# A Minibinder at the Helical Face of an Imm-5-like Domain

A phenylalanine stands out from one helix of the target, a bacterial Imm-5-like domain-containing protein, offering a hydrophobic ring amid arginines and histidines. A 73-residue, three-helix minibinder is modelled against this face and the target's nearby N-terminal segment.

Target sequence: MEKPKIKILDNSVLRAELFELTKNVSQIQLANWAMNCAKHILNLSPIEINLNVVNLGFQTNILWQNQNATVHEVRQIGFKIHEEARNTENEIAKNVLRTIGQAVAVGHMKEHAMVCSDYAIKTIQLHSENNLETITSERQWQIDELKKILNEKI

Starting binder: SKEDERIYDQMHSLLSQTFAKLEQGDLKSAAAFVEEAMTLIQRNPKVPGADSEQDVAGLAFRVLEKLQAFANQ

In silico complex, binder last:
């Protein structure tokens, strides 16, 4: 029972605001938002990642949002992304892959969306070398993006 | 494998029930569900996502944090 939580340098006020905002959002909207969070930090990886697996993950997530993917399909792509992350030694690339894996996992449960956003912040933390202003800007971007999705789905 | 898929689905089912009970304010039921989920996770560390922060285990630990925060109030 001692598996550690993700340890990140963060803006706790903005994270709390974001968390409250996610409570007003459907699972489908959260899947879309989490995918956008993952895409936003995708290019921060200093090494090439397996884009075939990543693109299949995003495609499956979109199909799930449109009721055209099974739980099995979502799970299998998530398992492949999880394995890719385990086999990746670069810490930035690893956290990019973990962000994507959590975005795909929103199809299983909406609560994966906040975990996805946290891994995106971890990626920014590593890439920016612990720059709190950059981290704060990314959290604000995550909030603004979620608000944009809410306004477009009405 | 099909057994891994079934166990993975069970882990998510238990966590879904945990979060539903938390939203209702039923902390006792939520604690029971997450304890069952954590037991299943610990017994099945080779199921993808059970042995890392990346998936179902990460969700379980976040629920434990929420329950600890409530207990400290």
């Amino acid at each position: 029972m001692e598996k550690p939580k993700i340890k990140i340098l963060d803006n706790s006020v903005l994270r709390a605001e974001l968390f409250e905002l996610t409570k007003n959002v459907s699972q489908i909207q959260l899947a879309n938002w989490a995918m956008n969070c993952a895409k936003h930090i995708l290019n921060l990886s200093p090494i090439e990642i397996n884009l075939n697996v990543v693109n299949l993950g995003f495609q499956t997530n979109i199909l799930w949002q449109n009721q055209n993917a099974t739980v099995h399909e979502v799970r299998q792509i998530g398992f492949k992304i999880h394995e890719e992350a385990r086999n990746t030694e670069n810490e930035i690339a690893k956290n990019v892959l973990r962000t994507i894996g959590q975005a795909v996992a929103v199809g299983h449960m909406k609560e994966h969306a906040m975990v996805c956003s946290d891994y995106a912040i971890k990626t920014i933390q590593l890439h920016s070398e612990n720059n709190l202003e950059t981290i704060t800007s990314e959290r604000q971007w995550q909030i603004d993006e979620l608000k944009k999705i809410l306004n477009e789905k009405i | 494998s099909k057994e891994d898929e079934r166990i993975y689905d069970q882990m998510h089912s238990l966590l879904s029930q945990t979060f539903a009970k938390l939203e209702q304010g039923d902390l006792k039921s939520a604690a029971a569900f997450v304890e069952e989920a954590m037991t299943l996770i610990q017994r099945n560390p080779k199921v993808p996502g059970a042995d890392s922060e990346q998936d179902v285990a990460g969700l379980a630990f976040r629920v434990l944090e929420k329950l600890q925060a409530f207990a400290n109030q």

All structures and binding outcomes here are computational estimates, and none has been measured. Each trial mutates the binder and is judged against the best design so far.

## The N-terminal segment and its surroundings

It would seem that Tyr8 to Phe with Phe61 to Leu leaves predicted affinity lower. In the starting binder, Tyr8 rests against target Arg75, Phe79 and His108, while Phe61 covers target Met1 and Lys3. The variant cannot be placed reliably, so the loss is not traceable to either patch.

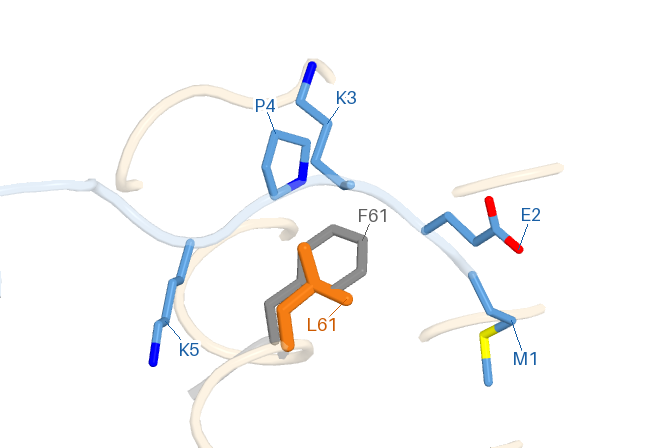
Phe61 to Leu, overlaid on the earlier pose near target Met1 and Lys3, with the old side chain gray, the new orange and target residues blue. In every panel, a dashed line is a polar contact in that particular model; the description keeps to bonds found in a majority of the models.

As far as predicted binding goes, Asp55 to Gly with Phe61 to Tyr is detrimental. Binder Asp55 only grazes target Gln102 and His112, and the variant has no dependable pose. Glycine may loosen the third helix, or the added hydroxyl may fit poorly.

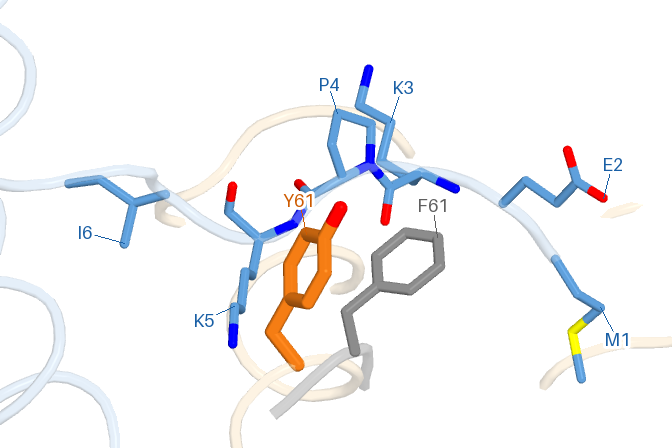
Phe61 to Tyr, overlaid near target Met1, Lys3 and Pro4.

## The polar centre around target His82

Consider Ser52 to Gln with Arg62 to Tyr, which greatly improves modelled binding. Serine scarcely reaches target His82, whereas the longer glutamine lies against it and forms a hydrogen bond. Tyr62 gives up a salt bridge to target Asp118 but removes a positive charge beside target Arg15. The pose shifts: binder Glu53 gains a hydrogen bond to target His112, while binder Glu5 loses its salt bridge to target Arg75. Both mutations are carried forward.

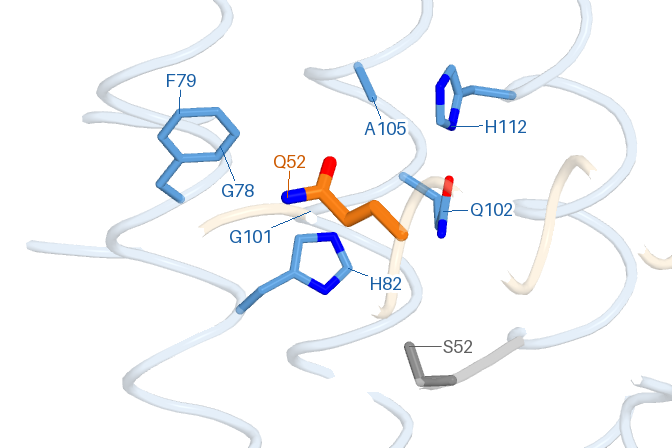
Ser52 to Gln in the new pose, near target Gly78, Phe79 and His82.

Predicted affinity following Gln52 to Ser and Phe61 to Leu turns out far lower. The hydrogen bond to target His82 disappears, and as the pose shifts, so does that from binder Glu53 to target His112. Leucine keeps contact with target Pro4 but trades Lys3 for Met1. This fits a role for glutamine's reach, though the lost ring may also matter.

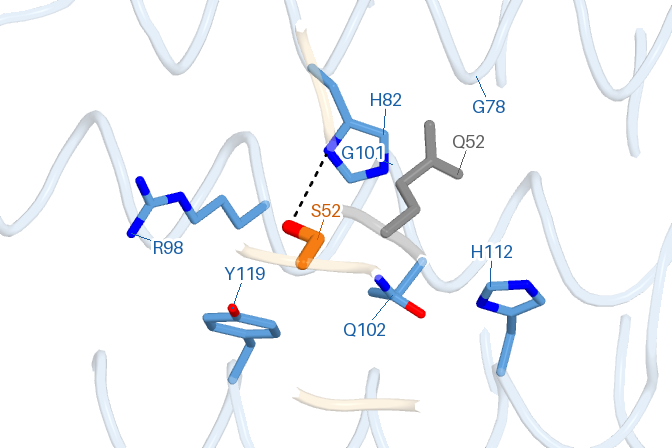
Gln52 to Ser near target His82, Gln102 and Tyr119.

## Salt bridges and hydrophobic patches

The short version for Asp9 to Asn with Leu59 to Lys: much worse expected binding. Binder Asp9 pairs with target Arg75, and Leu59 nestles against target Phe19 and Met114. The variant sits differently, with neither replacement in steady contact. Losing a charge pair and putting a charge on a hydrophobic patch are both plausible costs.

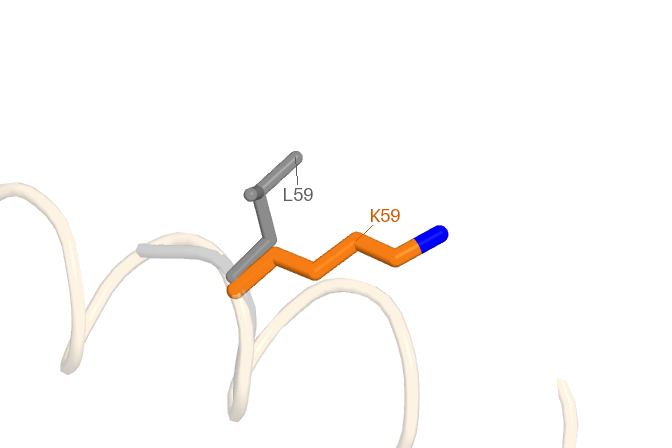
Leu59 to Lys in the new pose, with no target residue close enough to draw.

It would seem that Asp51 to Asn with Asp55 to Glu leaves computed affinity far lower. Binder Asp51 forms a salt bridge with target Arg86, and Asp55 now fits against target Ile6, Val115 and Tyr119, hydrogen bonding to Gln102 and Tyr119. No reliable pose emerges, but such a snug site may not accept an extra methylene.

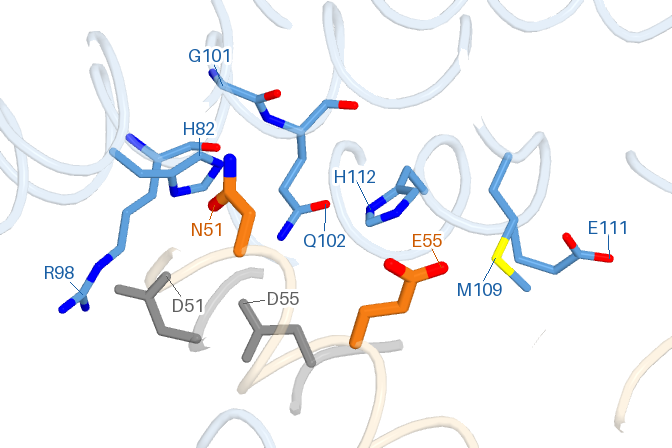
Asp55 to Glu and Asp51 to Asn, overlaid near target His82, Gln102 and His112.

As far as modelled binding goes, Phe19 to Lys with Gly49 to Trp is strongly detrimental. The binder's Phe19 lies on target Met109 and Glu111, while Gly49 brushes target Phe79. The variant's placement is uncertain. Lysine may cover methionine poorly, and tryptophan may strain the loop.

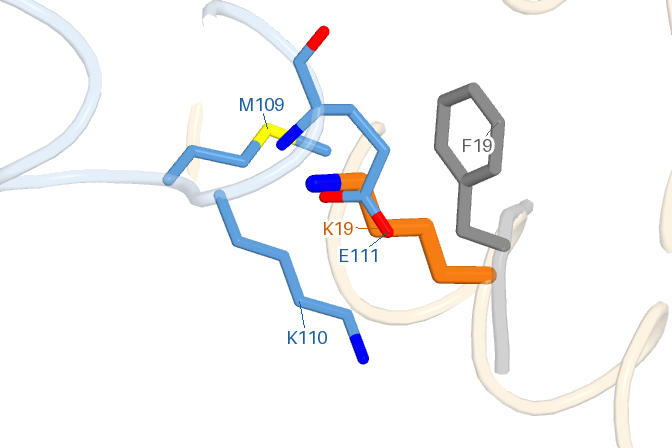
Binder Phe19 to Lys, overlaid near target Met109, Lys110 and Glu111.

Consider Gln42 to Ala with Phe61 to Asn, which sharply worsens predicted binding. Binder Gln42 only skims target Met1 and Glu2, whereas Phe61 presses on target Lys3 and Pro4. Aromatic rings pack well against proline, so the lost ring is the likelier cause, although no trustworthy pose confirms it.

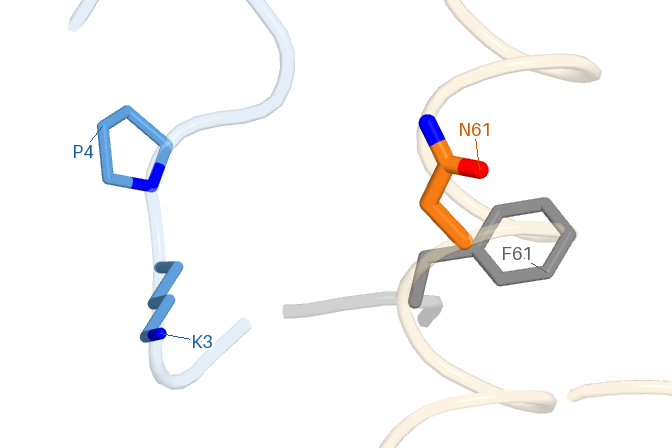
Phe61 to Asn beside target Lys3 and Pro4.

Computed affinity following Asp51 to Glu and Leu59 to Met turns out lower. Glutamate retains the salt bridge to target Arg86, and methionine keeps target Met114 while exchanging target Phe19 for Glu111. With charge and hydrophobicity preserved, side-chain shape or flexibility may account for the difference.

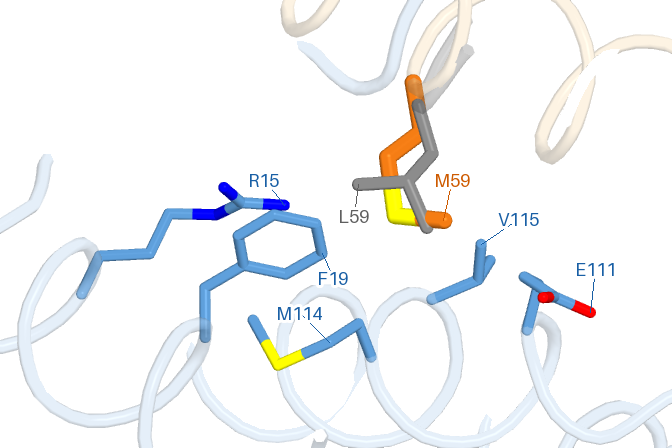
Leu59 to Met among target Phe19, Glu111 and Met114.

The short version for Ala57 to Ser with Leu59 to Ala: much weaker predicted binding. Binder Ala57 lightly touches target Pro4, and Leu59 supplies bulk against target Phe19 and Met114. Alanine is probably too short to do the same, though the variant's contacts cannot be assigned.

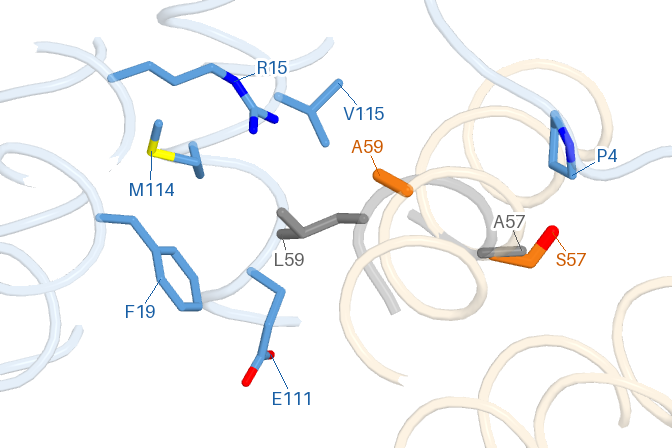
Leu59 to Ala and Ala57 to Ser, overlaid near target Pro4, Phe19 and Met114.

It would seem that Glu5 to Asp with Asp51 to Glu leaves modelled affinity far lower. Binder Glu5 makes only glancing contact with target His72 and Gln76, and glutamate at position 51 can still pair with target Arg86, as seen above. The variant has no credible pose, and the contacts do not explain so large a loss.

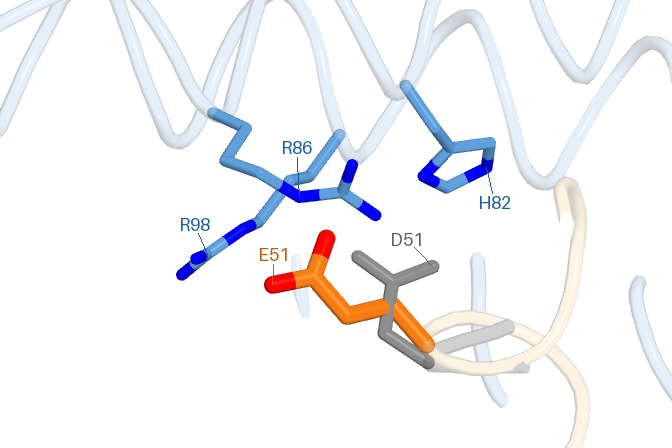
Asp51 to Glu, overlaid near target His82, Arg86 and Arg98.

## The flanks at target Arg75 and Pro4

As far as expected binding goes, Tyr8 to Met with Glu53 to Gly is highly detrimental. Binder Tyr8 lies against target Arg75 and Phe79 and hydrogen bonds to His108, while Glu53 bonds to target His112. The variant docks differently, with Met8 on target Lys3 and Gly53 making a backbone hydrogen bond to target Ile8. These contacts appear to be poor compensation.

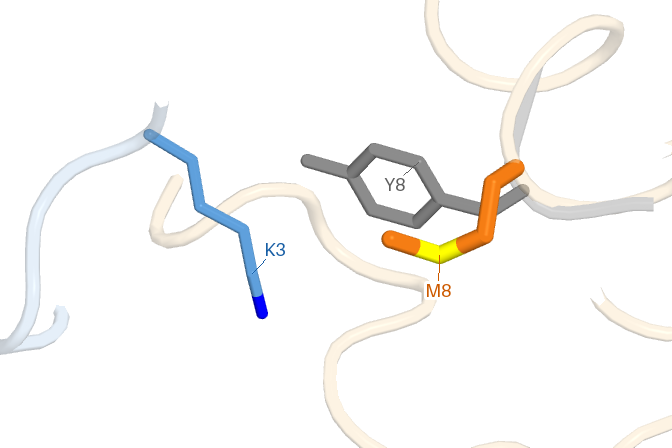
Tyr8 to Met in the new pose, beside target Lys3.

Consider Asp9 to Ala with Ala57 to Ser, which greatly weakens computed binding. Alanine cannot keep the salt bridge to target Arg75, and serine adds a hydroxyl near target Pro4. No settled pose results. Both replacements of Asp9 accompany large losses, suggesting that its charge matters, but neither is tested alone.

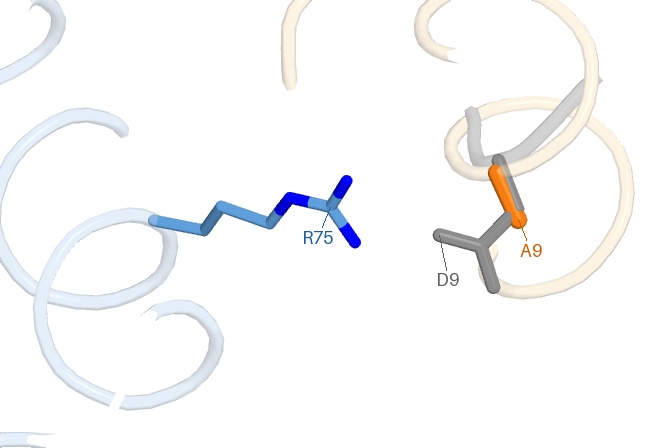
Asp9 to Ala, overlaid beside target Arg75.

Predicted affinity following Phe61 to Trp and Glu65 to Gln turns out much lower. The ring's packing against target Lys3 and Pro4 is lost, as is the salt bridge from Glu65 to that lysine, and neither new residue finds a steady partner. Binder Gln52 also loses its bond to target His82, so the disturbance seems to spread.

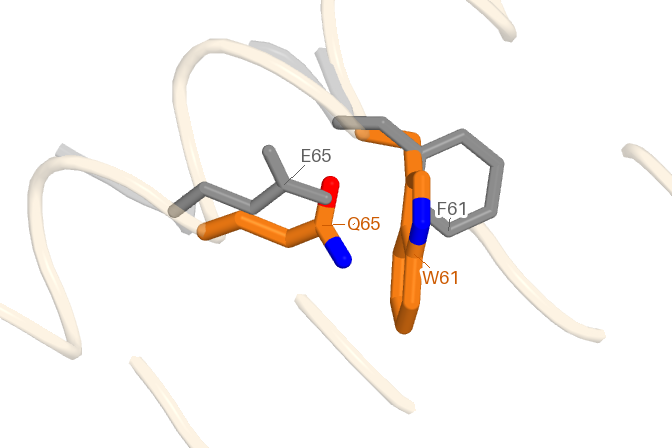
Phe61 to Trp and Glu65 to Gln in the new pose, with no target residue near enough to draw.

The short version for Tyr8 to Leu with Phe61 to His: far poorer modelled binding. Leucine removes the ring facing target Arg75 and Phe79, and histidine offers target Pro4 a smaller, more polar one. With the pose unresolved, either could be responsible.

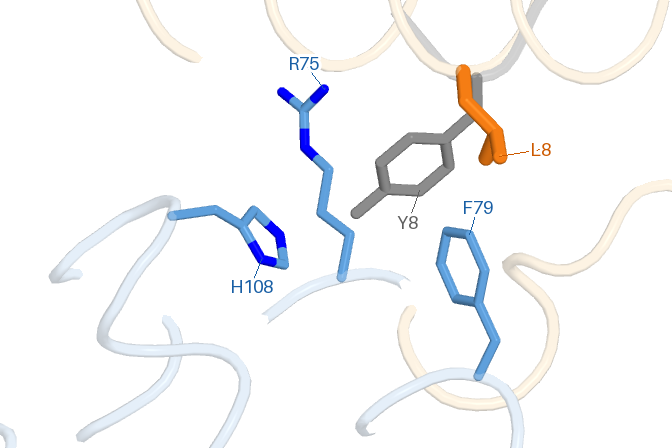
Tyr8 to Leu, overlaid near target Arg75, Phe79 and His108.

It would seem that Thr39 to Ile with Ala57 to Phe leaves predicted affinity far lower. The original residues just reach target Met1 and Pro4, respectively. Phenylalanine may crowd that segment, but no reliable pose is available to show it.

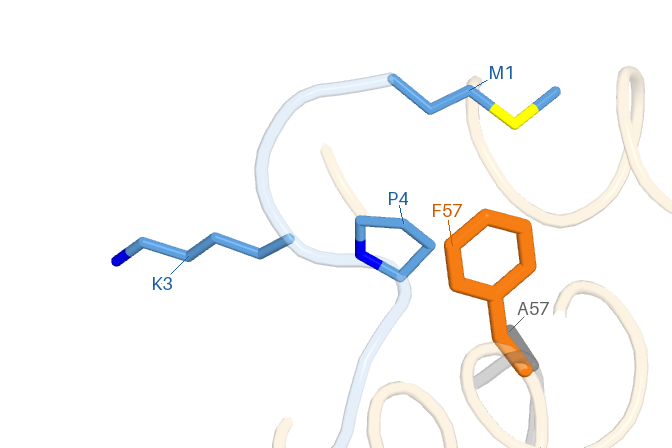
Ala57 to Phe near target Met1, Lys3 and Pro4.

## Along the helix bearing target Phe79

As far as computed binding goes, Gln42 to Val with Gln52 to Glu is severely detrimental. Valine loses the faint contact with target Met1 and Glu2. In a different pose, glutamate still touches target His82 but lacks the hydrogen bond, pairing instead with target Arg86. An added salt bridge need not improve the interface as a whole.

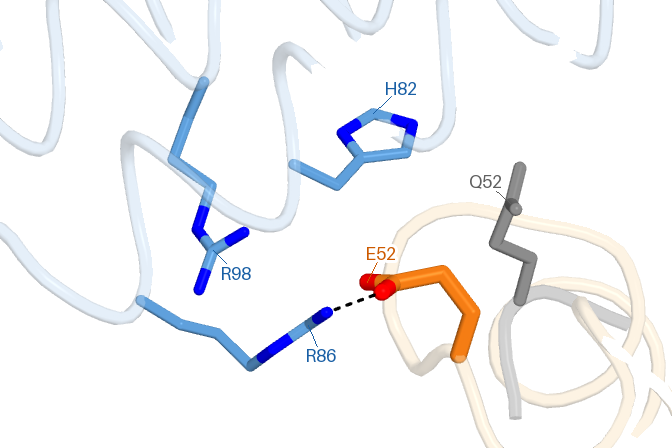
Gln52 to Glu in the new pose, near target His82, Arg86 and Arg98.

Consider Tyr8 to Phe with Tyr62 to Arg, which improves predicted binding. Phenylalanine gives up the hydrogen bond to target His108 but packs against it, Arg75 and Phe79. Where Tyr62 only grazes target Arg15 and Ala16, arginine lies against Arg15 despite their like charges. Binder Glu65 loses its salt bridge to target Lys3. Better packing may outweigh these costs, though neither mutation can take sole credit. Both are kept.

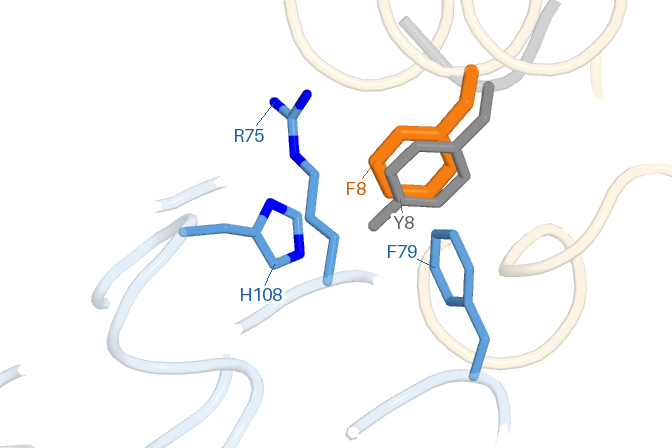
Tyr8 to Phe among target Arg75, Phe79 and His108.

## The interface as a whole

This last variant is the best overall: SKEDERIFDQMHSLLSQTFAKLEQGDLKSAAAFVEEAMTLIQRNPKVPGADQEQDVAGLAFRVLEKLQAFANQ

It differs from the start only by Tyr8 to Phe and Ser52 to Gln, yet is predicted to bind far better, with a confidently modelled interface. Because Arg62 is restored, the gain does not require tyrosine there.

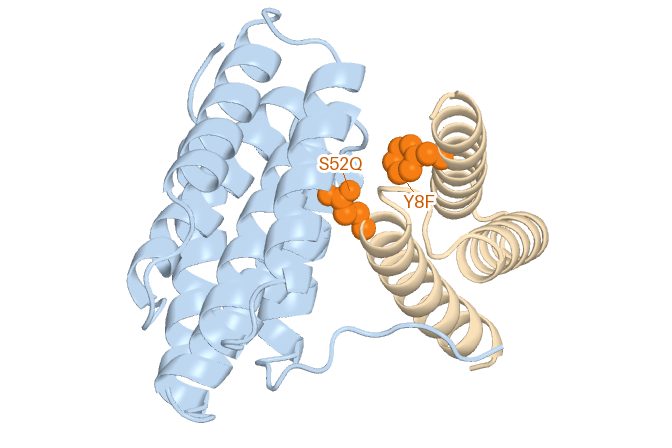
The final complex, with the target pale blue, the binder pale orange and side chains that differ from the start as orange spheres.

The predictions favor a closely fitted polar centre on the binder's third helix. A neutral glutamine at 52 hydrogen bonds to target His82 and the Gly78 backbone, glutamate at 53 to target His108 and His112, and a short aspartate at 55 to target Gln102 and Tyr119. Aspartates at 9 and 51 meet target Arg75 and Arg86.

Around this centre, they favor phenylalanines at binder positions 8, 19 and 61, facing target Phe79, Met109 and Pro4, and leucine at 59 against target Met114 and Val115. Since all mutations come in pairs, each preference is an inference. On that basis, the predictions argue against neutralizing or lengthening the aspartates, putting glycine in the third helix, enlarging Ala57, or replacing Leu59 or Phe61, even with close chemical relatives.